User: The target is a lactococcin 972 family bacteriocin from Actinomycetes: MATTGRTRRARMGVTVAAAIVTAMTGTAAPALATTEPAGGGTWSYGVSLGVNYSDYYHPTKWHKSSVRSGGVTRHSGCAAPGTWSHATISAAISGNKAYWDDSC

The starting minibinder is: SSSDDDQDVEILDIAVKRLKGMSKEEQAKIPHFIPKLRRIYDTVKSRKKKSKKAKRVVAEAEEALAEAEAVVAAAS

A model of the two together, with the target as the first chain:
């Protein structure tokens, strides 16, 4: 049970952040992505054309990103340093979320 | 995996329908999103087996993406 306790808890505090993405107007989506620094990398996320997305770049670490809509989570998979991870899911009416993780 | 396949097809179907409903001026305002759709399209198109819906969606996406890419290129 505790044999996997070697996983470091500090990575959870550094590796996971979420943003609530609210762009479910039912009309043409805004043309803008939100792009901001995150965990030593660059995080680009939003909802456009009915798609909830989370893209994450990190120059020095293996990393990933995720999206959650309608109770379903999709993951990008691991991305190598210097590349972008890409996660996408069909957007829900509300409660769309995007995540980054600076470890993978 | 089959649910991931269905999600990719659903994403593409929704996004392409909305893209086709946009004017060229509107398409020119989302140049960063078009490459994301191209990646999803490539994923679905590369599958060995495709449902009838997936085949239709791929064909529609190919047309709409090519048009939007040309619009974005002309506006840059």
């Amino acid at each position: 049970m505790a044999t996997t306790g070697r996983t470091r808890r500090a990575r959870m505090g550094v590796t996971v952040a979420a943003a609530i993405v609210t762009a479910m107007t039912g009309t043409a989506a805004p043309a803008l992505a939100t792009t901001e620094p995150a965990g030593g990398g660059t995080w680009s996320y939003g909802v456009s054309l009915g798609v909830n997305y989370s893209d994450y770049y990190h120059p020095t670490k293996w990393h990933k990103s995720s999206v959650r809509s309608g109770g379903v989570t999709r993951h990008s998979g691991c991305a190598a340093p210097g590349t972008w991870s890409h996660a996408t899911i069909s957007a829900a009416i509300s409660g769309n979320k995007a995540y980054w993780d600076d470890s993978c | 995996s089959s649910s991931d396949d269905d999600q990719d097809v659903e994403i593409l179907d929704i996004a392409v329908k909305r893209l086709k409903g946009m004017s060229k001026e509107e398409q020119a305002k989302i140049p960063h999103f078009i490459p994301k759709l191209r990646r999803i399209y490539d994923t679905v198109k590369s599958r060995k087996k495709k449902s009838k819906k997936a085949k239709r969606v791929v064909a529609e996406a190919e047309e709409a993406l090519a048009e939007a890419e040309a619009v974005v290129a002309a506006a840059s």

Where do they meet?

Reply: The binder's first and third helices lie against target strands carrying Ser48, Val51, Tyr53, Asp55, Arg74, His86, Thr88, Ile89 and Ser90, and a loop carrying Leu49 and Gly50. Structures and outcomes alike are computed, with no lab measurement behind them. Each trial is compared with the parent sequence, the best design up to that point.

User: In the first helix, binder Ile11 rests on the target's Val51, Thr88 and Ile89. What does Ile11 to Leu do?

Reply: It is predicted to be harmful and is dropped. Leucine keeps those neighbors and reaches target Ser90, while binder Gln7 and Ile30 gain contacts. Isoleucine's branching near the backbone may simply fit better.

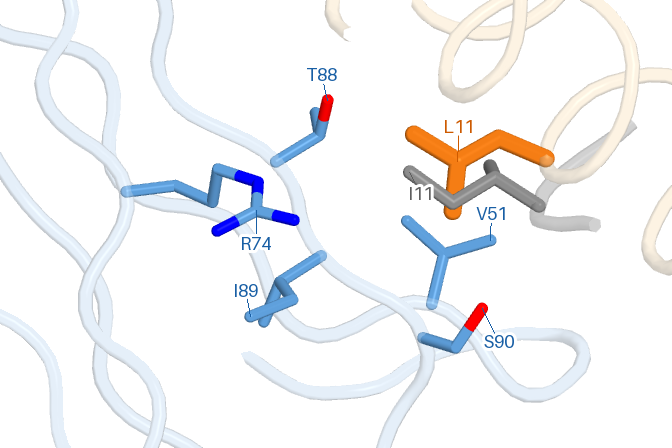
Ile11 to Leu near Val51, Thr88 and Ile89, with the old side chain gray, the new one orange and target residues blue. Each close-up shows one of several predicted models, with close polar atoms joined by dashes; some don't hold up in repeat predictions, and the text doesn't count them.

User: Binder His32, in the third helix, has no consistent target contact. What about His32 to Tyr?

Reply: The swap is predicted to be neutral, so histidine stays. Tyrosine finds no lasting partner either.

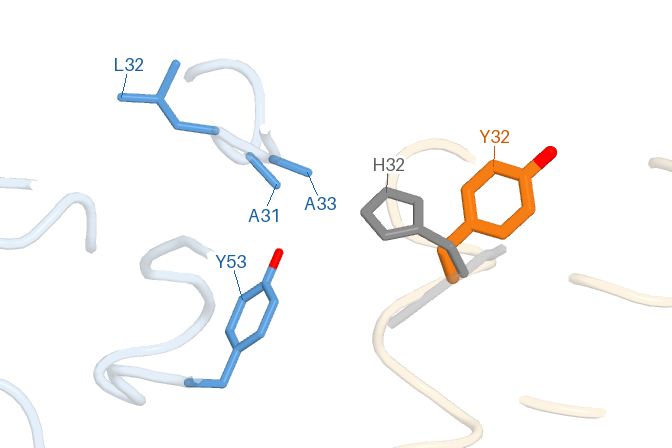
His32 to Tyr, with target Ala31, Leu32, Ala33 and Tyr53.

User: And Ile11 to Glu, against that same target patch of Val51, Thr88 and Ile89?

Reply: It scores far below the parent sequence, and the binder can no longer be placed reliably. Burying a charge against a largely nonpolar surface is probably costly.

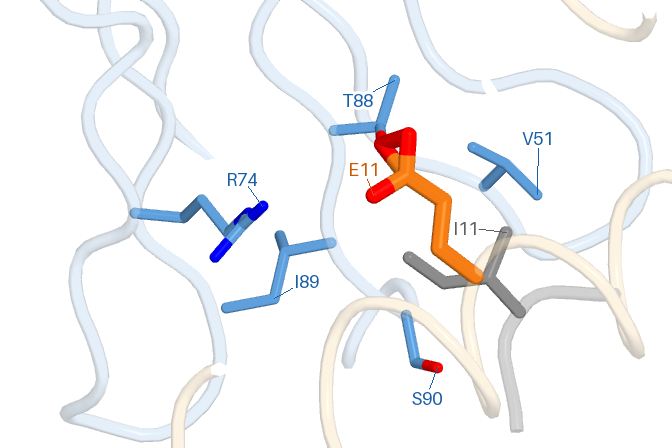
Ile11 to Glu, with target Val51, Thr88 and Ile89.

User: Binder Gln7, in the first helix, lies against target Arg74 and Ile89. How does Gln7 to Val fare?

Reply: It is expected to reduce affinity, so glutamine remains. Valine touches Arg74 but not Ile89. It is shorter and less suited to a helix, and either could matter.

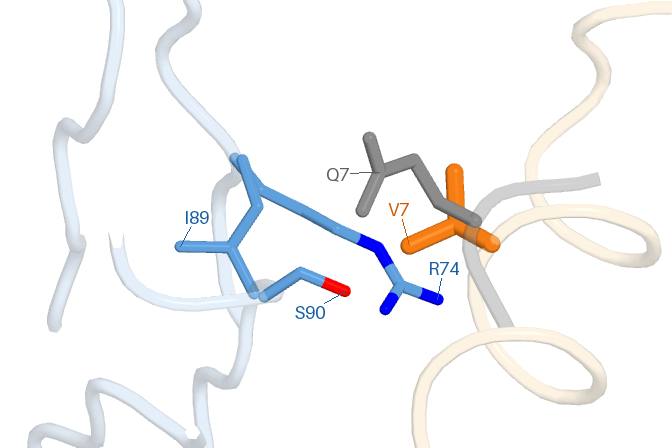
Gln7 to Val, with target Arg74, Ile89 and Ser90.

User: Further along that helix, Ala15 just grazes target Leu49 and Val51. What happens with Ala15 to Leu?

Reply: This is predicted to be strongly deleterious, leaving no dependable binding arrangement. There may be too little room for a larger side chain.

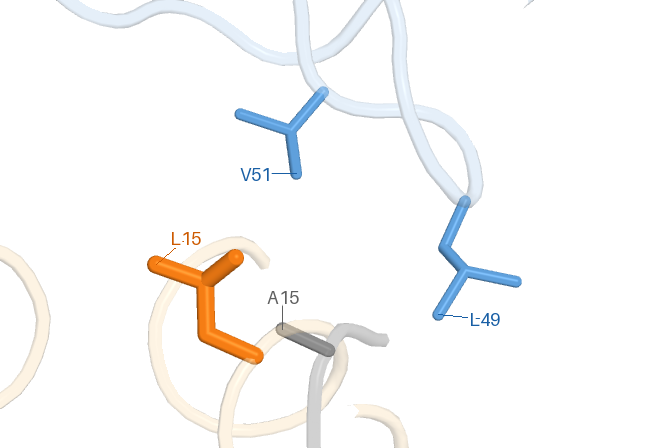
Ala15 to Leu, with target Leu49 and Val51.

User: One trial combines Glu10 to Tyr, Arg18 to Ile, Phe33 to Leu and Leu37 to Tyr. What do the old residues touch, and what follows?

Reply: In the first helix, Glu10 brushes target Ser90 and Arg18 leans on target Leu49. In the third, Phe33 covers the target's Ser48, Leu49, Val51 and Tyr53, while Leu37 grazes Leu49. The combination scores far below the parent sequence and is discarded. Its placement is uncertain, and no single swap can be blamed.

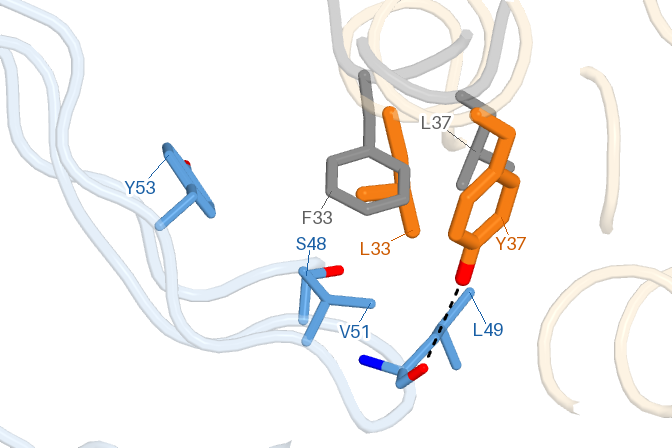
Phe33 to Leu and Leu37 to Tyr, with target Ser48, Leu49, Val51 and Tyr53.

User: What about Arg18 to Lys alone, where the arginine meets target Leu49?

Reply: It is expected to enhance affinity greatly, and joins the parent sequence. Lysine keeps Leu49 and also contacts target Gly50. Its slimmer tip may settle more easily against this loop while preserving the positive charge.

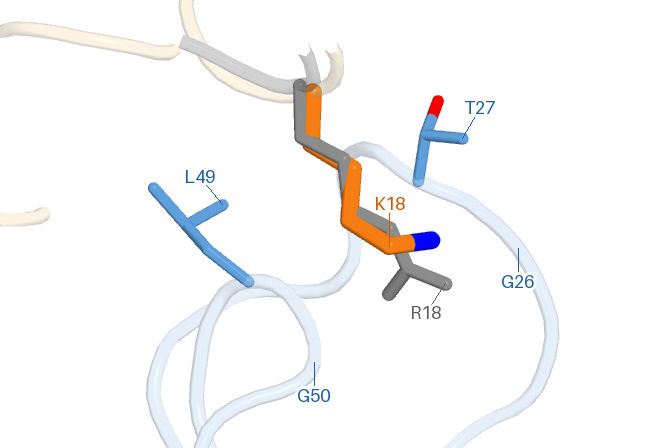
Arg18 to Lys, with target Leu49 and Gly50.

User: Binder Asp8, in the first helix, forms a salt bridge with target Arg74. How about Asp8 to Glu?

Reply: The swap is predicted to be very harmful, and aspartate stays. Glutamate keeps the bridge, but binder Asp4 loses its own to Arg74, and binder Ile40 leaves target Thr88. The extra length may shift the binder out of register.

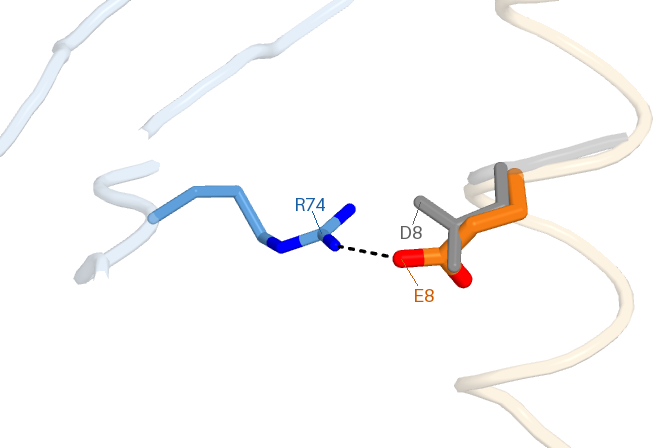
Asp8 to Glu, with target Arg74.

User: In the third helix, Lys36 lies on target Tyr53 and pairs with target Asp55. What does Lys36 to Arg do?

Reply: It scores far below the parent sequence. Arginine keeps both contacts and adds a hydrogen bond to target Ser44, while binder Arg39 gains a salt bridge to Asp55. These contacts do not explain the drop.

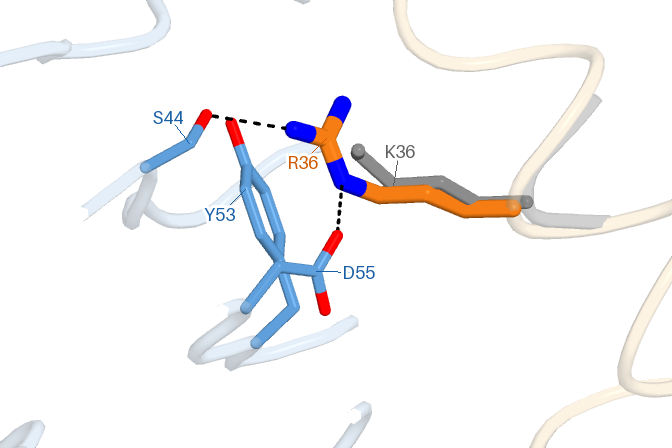
Lys36 to Arg, with target Ser44, Tyr53 and Asp55.

User: Binder Lys18 sits against target Leu49 and Gly50. What comes of Lys18 to Glu?

Reply: It is expected to reduce affinity sharply, so lysine is retained. Glutamate holds Leu49 but loses Gly50. Its shorter reach or reversed charge could be responsible, though arginine's showing suggests that positive charge alone is not the whole story.

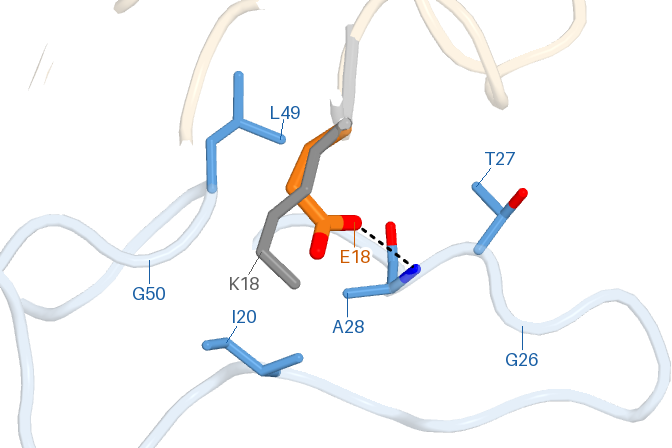
Lys18 to Glu, with target Leu49 and Gly50.

User: And Glu10 to Ile, where the binder only skims target Ser90?

Reply: That is predicted to be harmless but no gain, and is not kept. Isoleucine skims Ser90 too, suggesting a peripheral position.

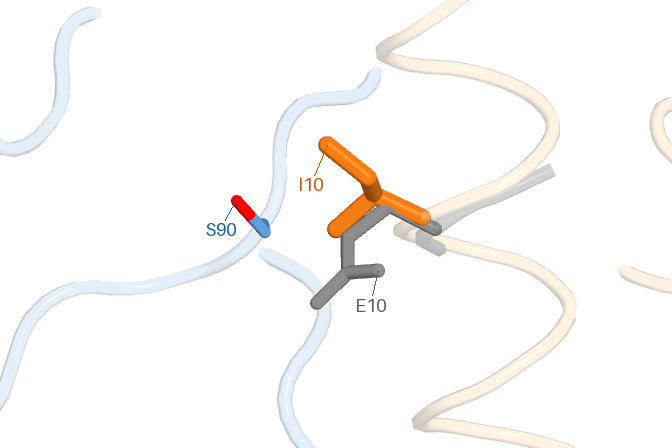
Glu10 to Ile, with target Ser90.

User: What about Gln7 to Asp, Ala15 to Val, Glu25 to Ser and Phe33 to His together?

Reply: In the parent sequence, Gln7 touches target Arg74 and Ile89 and hydrogen-bonds to Ser90. Ala15 grazes target Leu49 and Val51, and Phe33 covers those along with Ser48 and Tyr53. Glu25, in the second helix, has no regular partner. The set is predicted to be strongly deleterious, with no reliable placement. Crowding at 15 or polarity at 33 might contribute, but this trial cannot separate them.

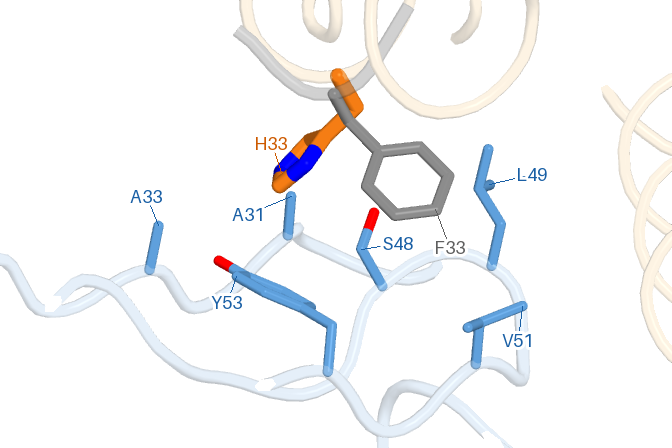
Phe33 to His, with target Ser48, Leu49, Val51 and Tyr53.

User: How does Phe33 to Ile fare alone, given the ring's contacts with target Ser48, Leu49, Val51 and Tyr53?

Reply: It is predicted to be beneficial and enters the parent sequence. Isoleucine gives up Val51 but keeps the others. A compact nonpolar side chain may nestle between Leu49 and Tyr53 better than a ring.

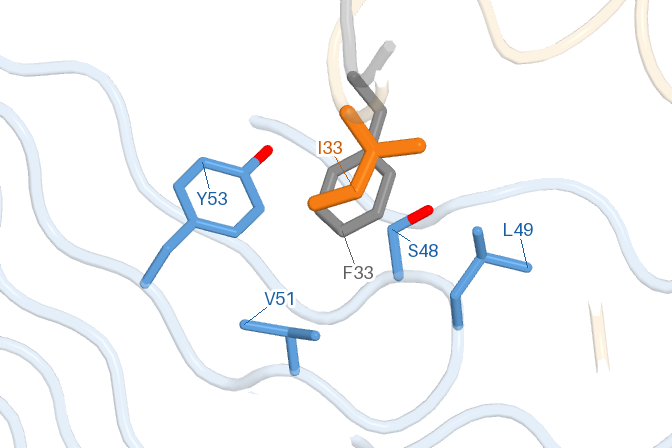
Phe33 to Ile, with target Ser48, Leu49, Val51 and Tyr53.

User: Binder Lys36 still contacts target Tyr53 and Asp55. What about Lys36 to Thr?

Reply: The predicted effect is neutral, and the parent sequence is unchanged. Threonine only brushes target Asp55 and Thr88, so lysine's salt bridge appears dispensable.

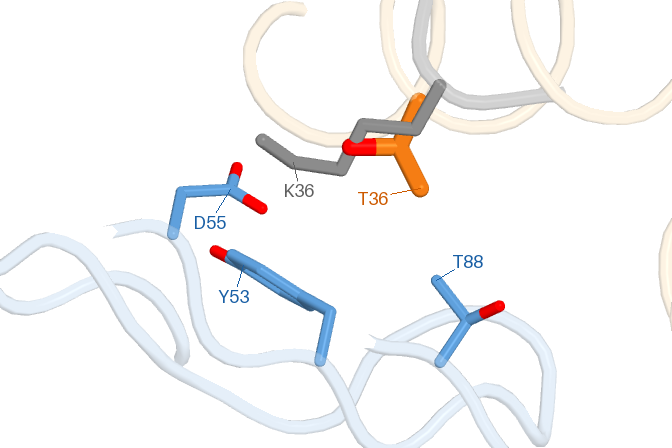
Lys36 to Thr, with target Tyr53, Asp55 and Thr88.

User: With binder Ile33 on target Ser48, Leu49 and Tyr53, what does Ile33 to His do?

Reply: It is predicted to be very harmful, so isoleucine stays. Histidine loses Leu49, probably because a polar ring suits it poorly. At target Arg74, binder Gln7 gains a hydrogen bond while binder Asp4 loses a backbone one.

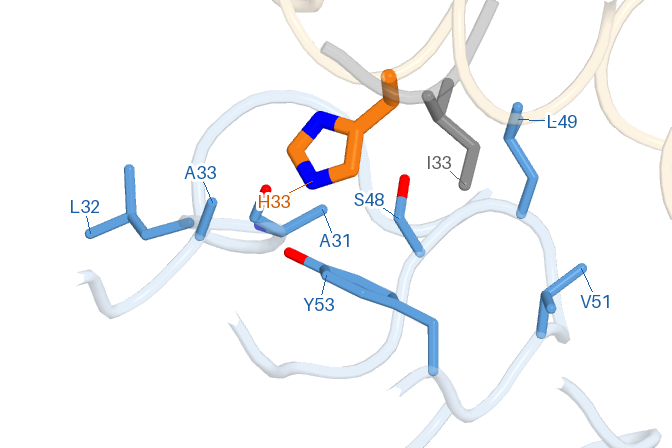
Ile33 to His, with target Ser48, Leu49 and Tyr53.

User: And Ala15 to Tyr, where alanine lightly touches target Leu49 and Val51?

Reply: The design scores far below the parent sequence. Tyrosine presses on both, and binder Ile14 and His32 gain contacts, but binder Ile30 loses target Leu49 and binder Ile40 loses target Thr88. As with leucine, bulk here seems to disturb the wider fit.

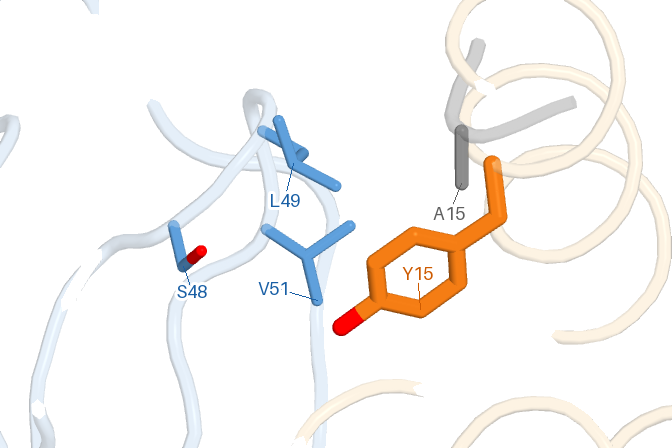
Ala15 to Tyr, with target Ser48, Leu49 and Val51.

User: What happens with Gln7 to Met, Leu19 to His, Lys36 to Thr and Leu37 to Val together?

Reply: Beforehand, Gln7 rests on target Arg74, Leu19 in the first helix on target Leu49, and Lys36 on target Tyr53 and Asp55. Leu37 grazes target Leu49 and Val51. The combination is predicted to be helpful and becomes the parent sequence.

Met7 and His19 keep their predecessors' partners, Thr36 skims target Val51, Asp55 and Thr88, and Val37 skims only Leu49. Binder Arg47 comes near the like-charged target Arg74. The contacts offer no clear explanation, and no swap can take the credit; Lys36 to Thr alone is predicted to be neutral.

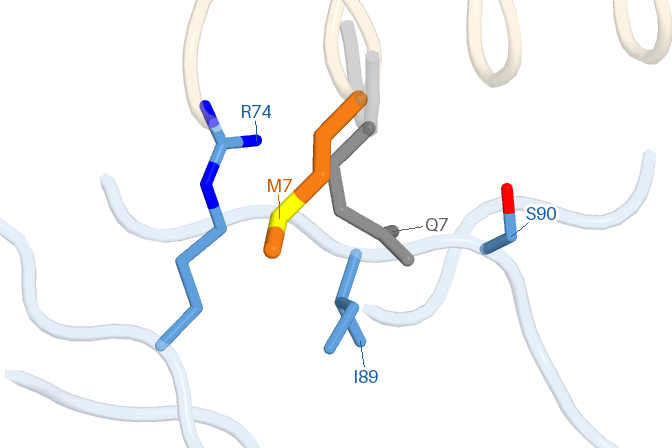
Gln7 to Met, with target Arg74, Ile89 and Ser90.

User: Which design comes out best overall?

Reply: The one from that trial, which scores far above the start and has a confidently predicted interface. It carries Met7, Lys18, His19, Ile33, Thr36 and Val37: SSSDDDMDVEILDIAVKKHKGMSKEEQAKIPHIIPTVRRIYDTVKSRKKKSKKAKRVVAEAEEALAEAEAVVAAAS

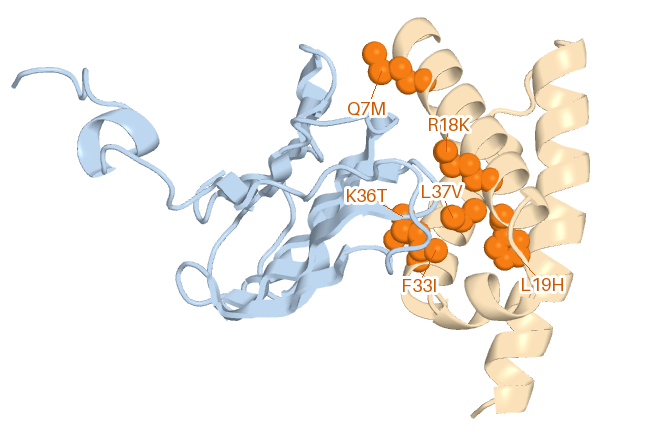
The final complex, with the target pale blue, the binder pale orange and side chains that differ from the start as orange spheres.

User: What does this target want from a binder?

Reply: The predictions favor closely fitted nonpolar side chains: binder Ile11 on the target's Val51, Thr88 and Ile89, and binder Ile33 on its Ser48, Leu49 and Tyr53, with a small alanine at binder position 15. They favor lysine at 18 against the target's Leu49 and Gly50, and aspartate at 8, which joins Asp4 in pairing with target Arg74.

Binder His19 and Ile30 also meet target Leu49, Arg39 engages target Asp55 and His86, and Ile40 covers target Thr88, though none of these is tested alone. Binder positions 10 and 32 look tolerant, and 36 accepts lysine or threonine.

The predictions argue against bulk at 15, glutamate at 8, 11 or 18, histidine at 33 and arginine at 36, and less strongly against valine at 7 and leucine at 11. Shape seems to count for more here than added contacts, even when a swap preserves charge.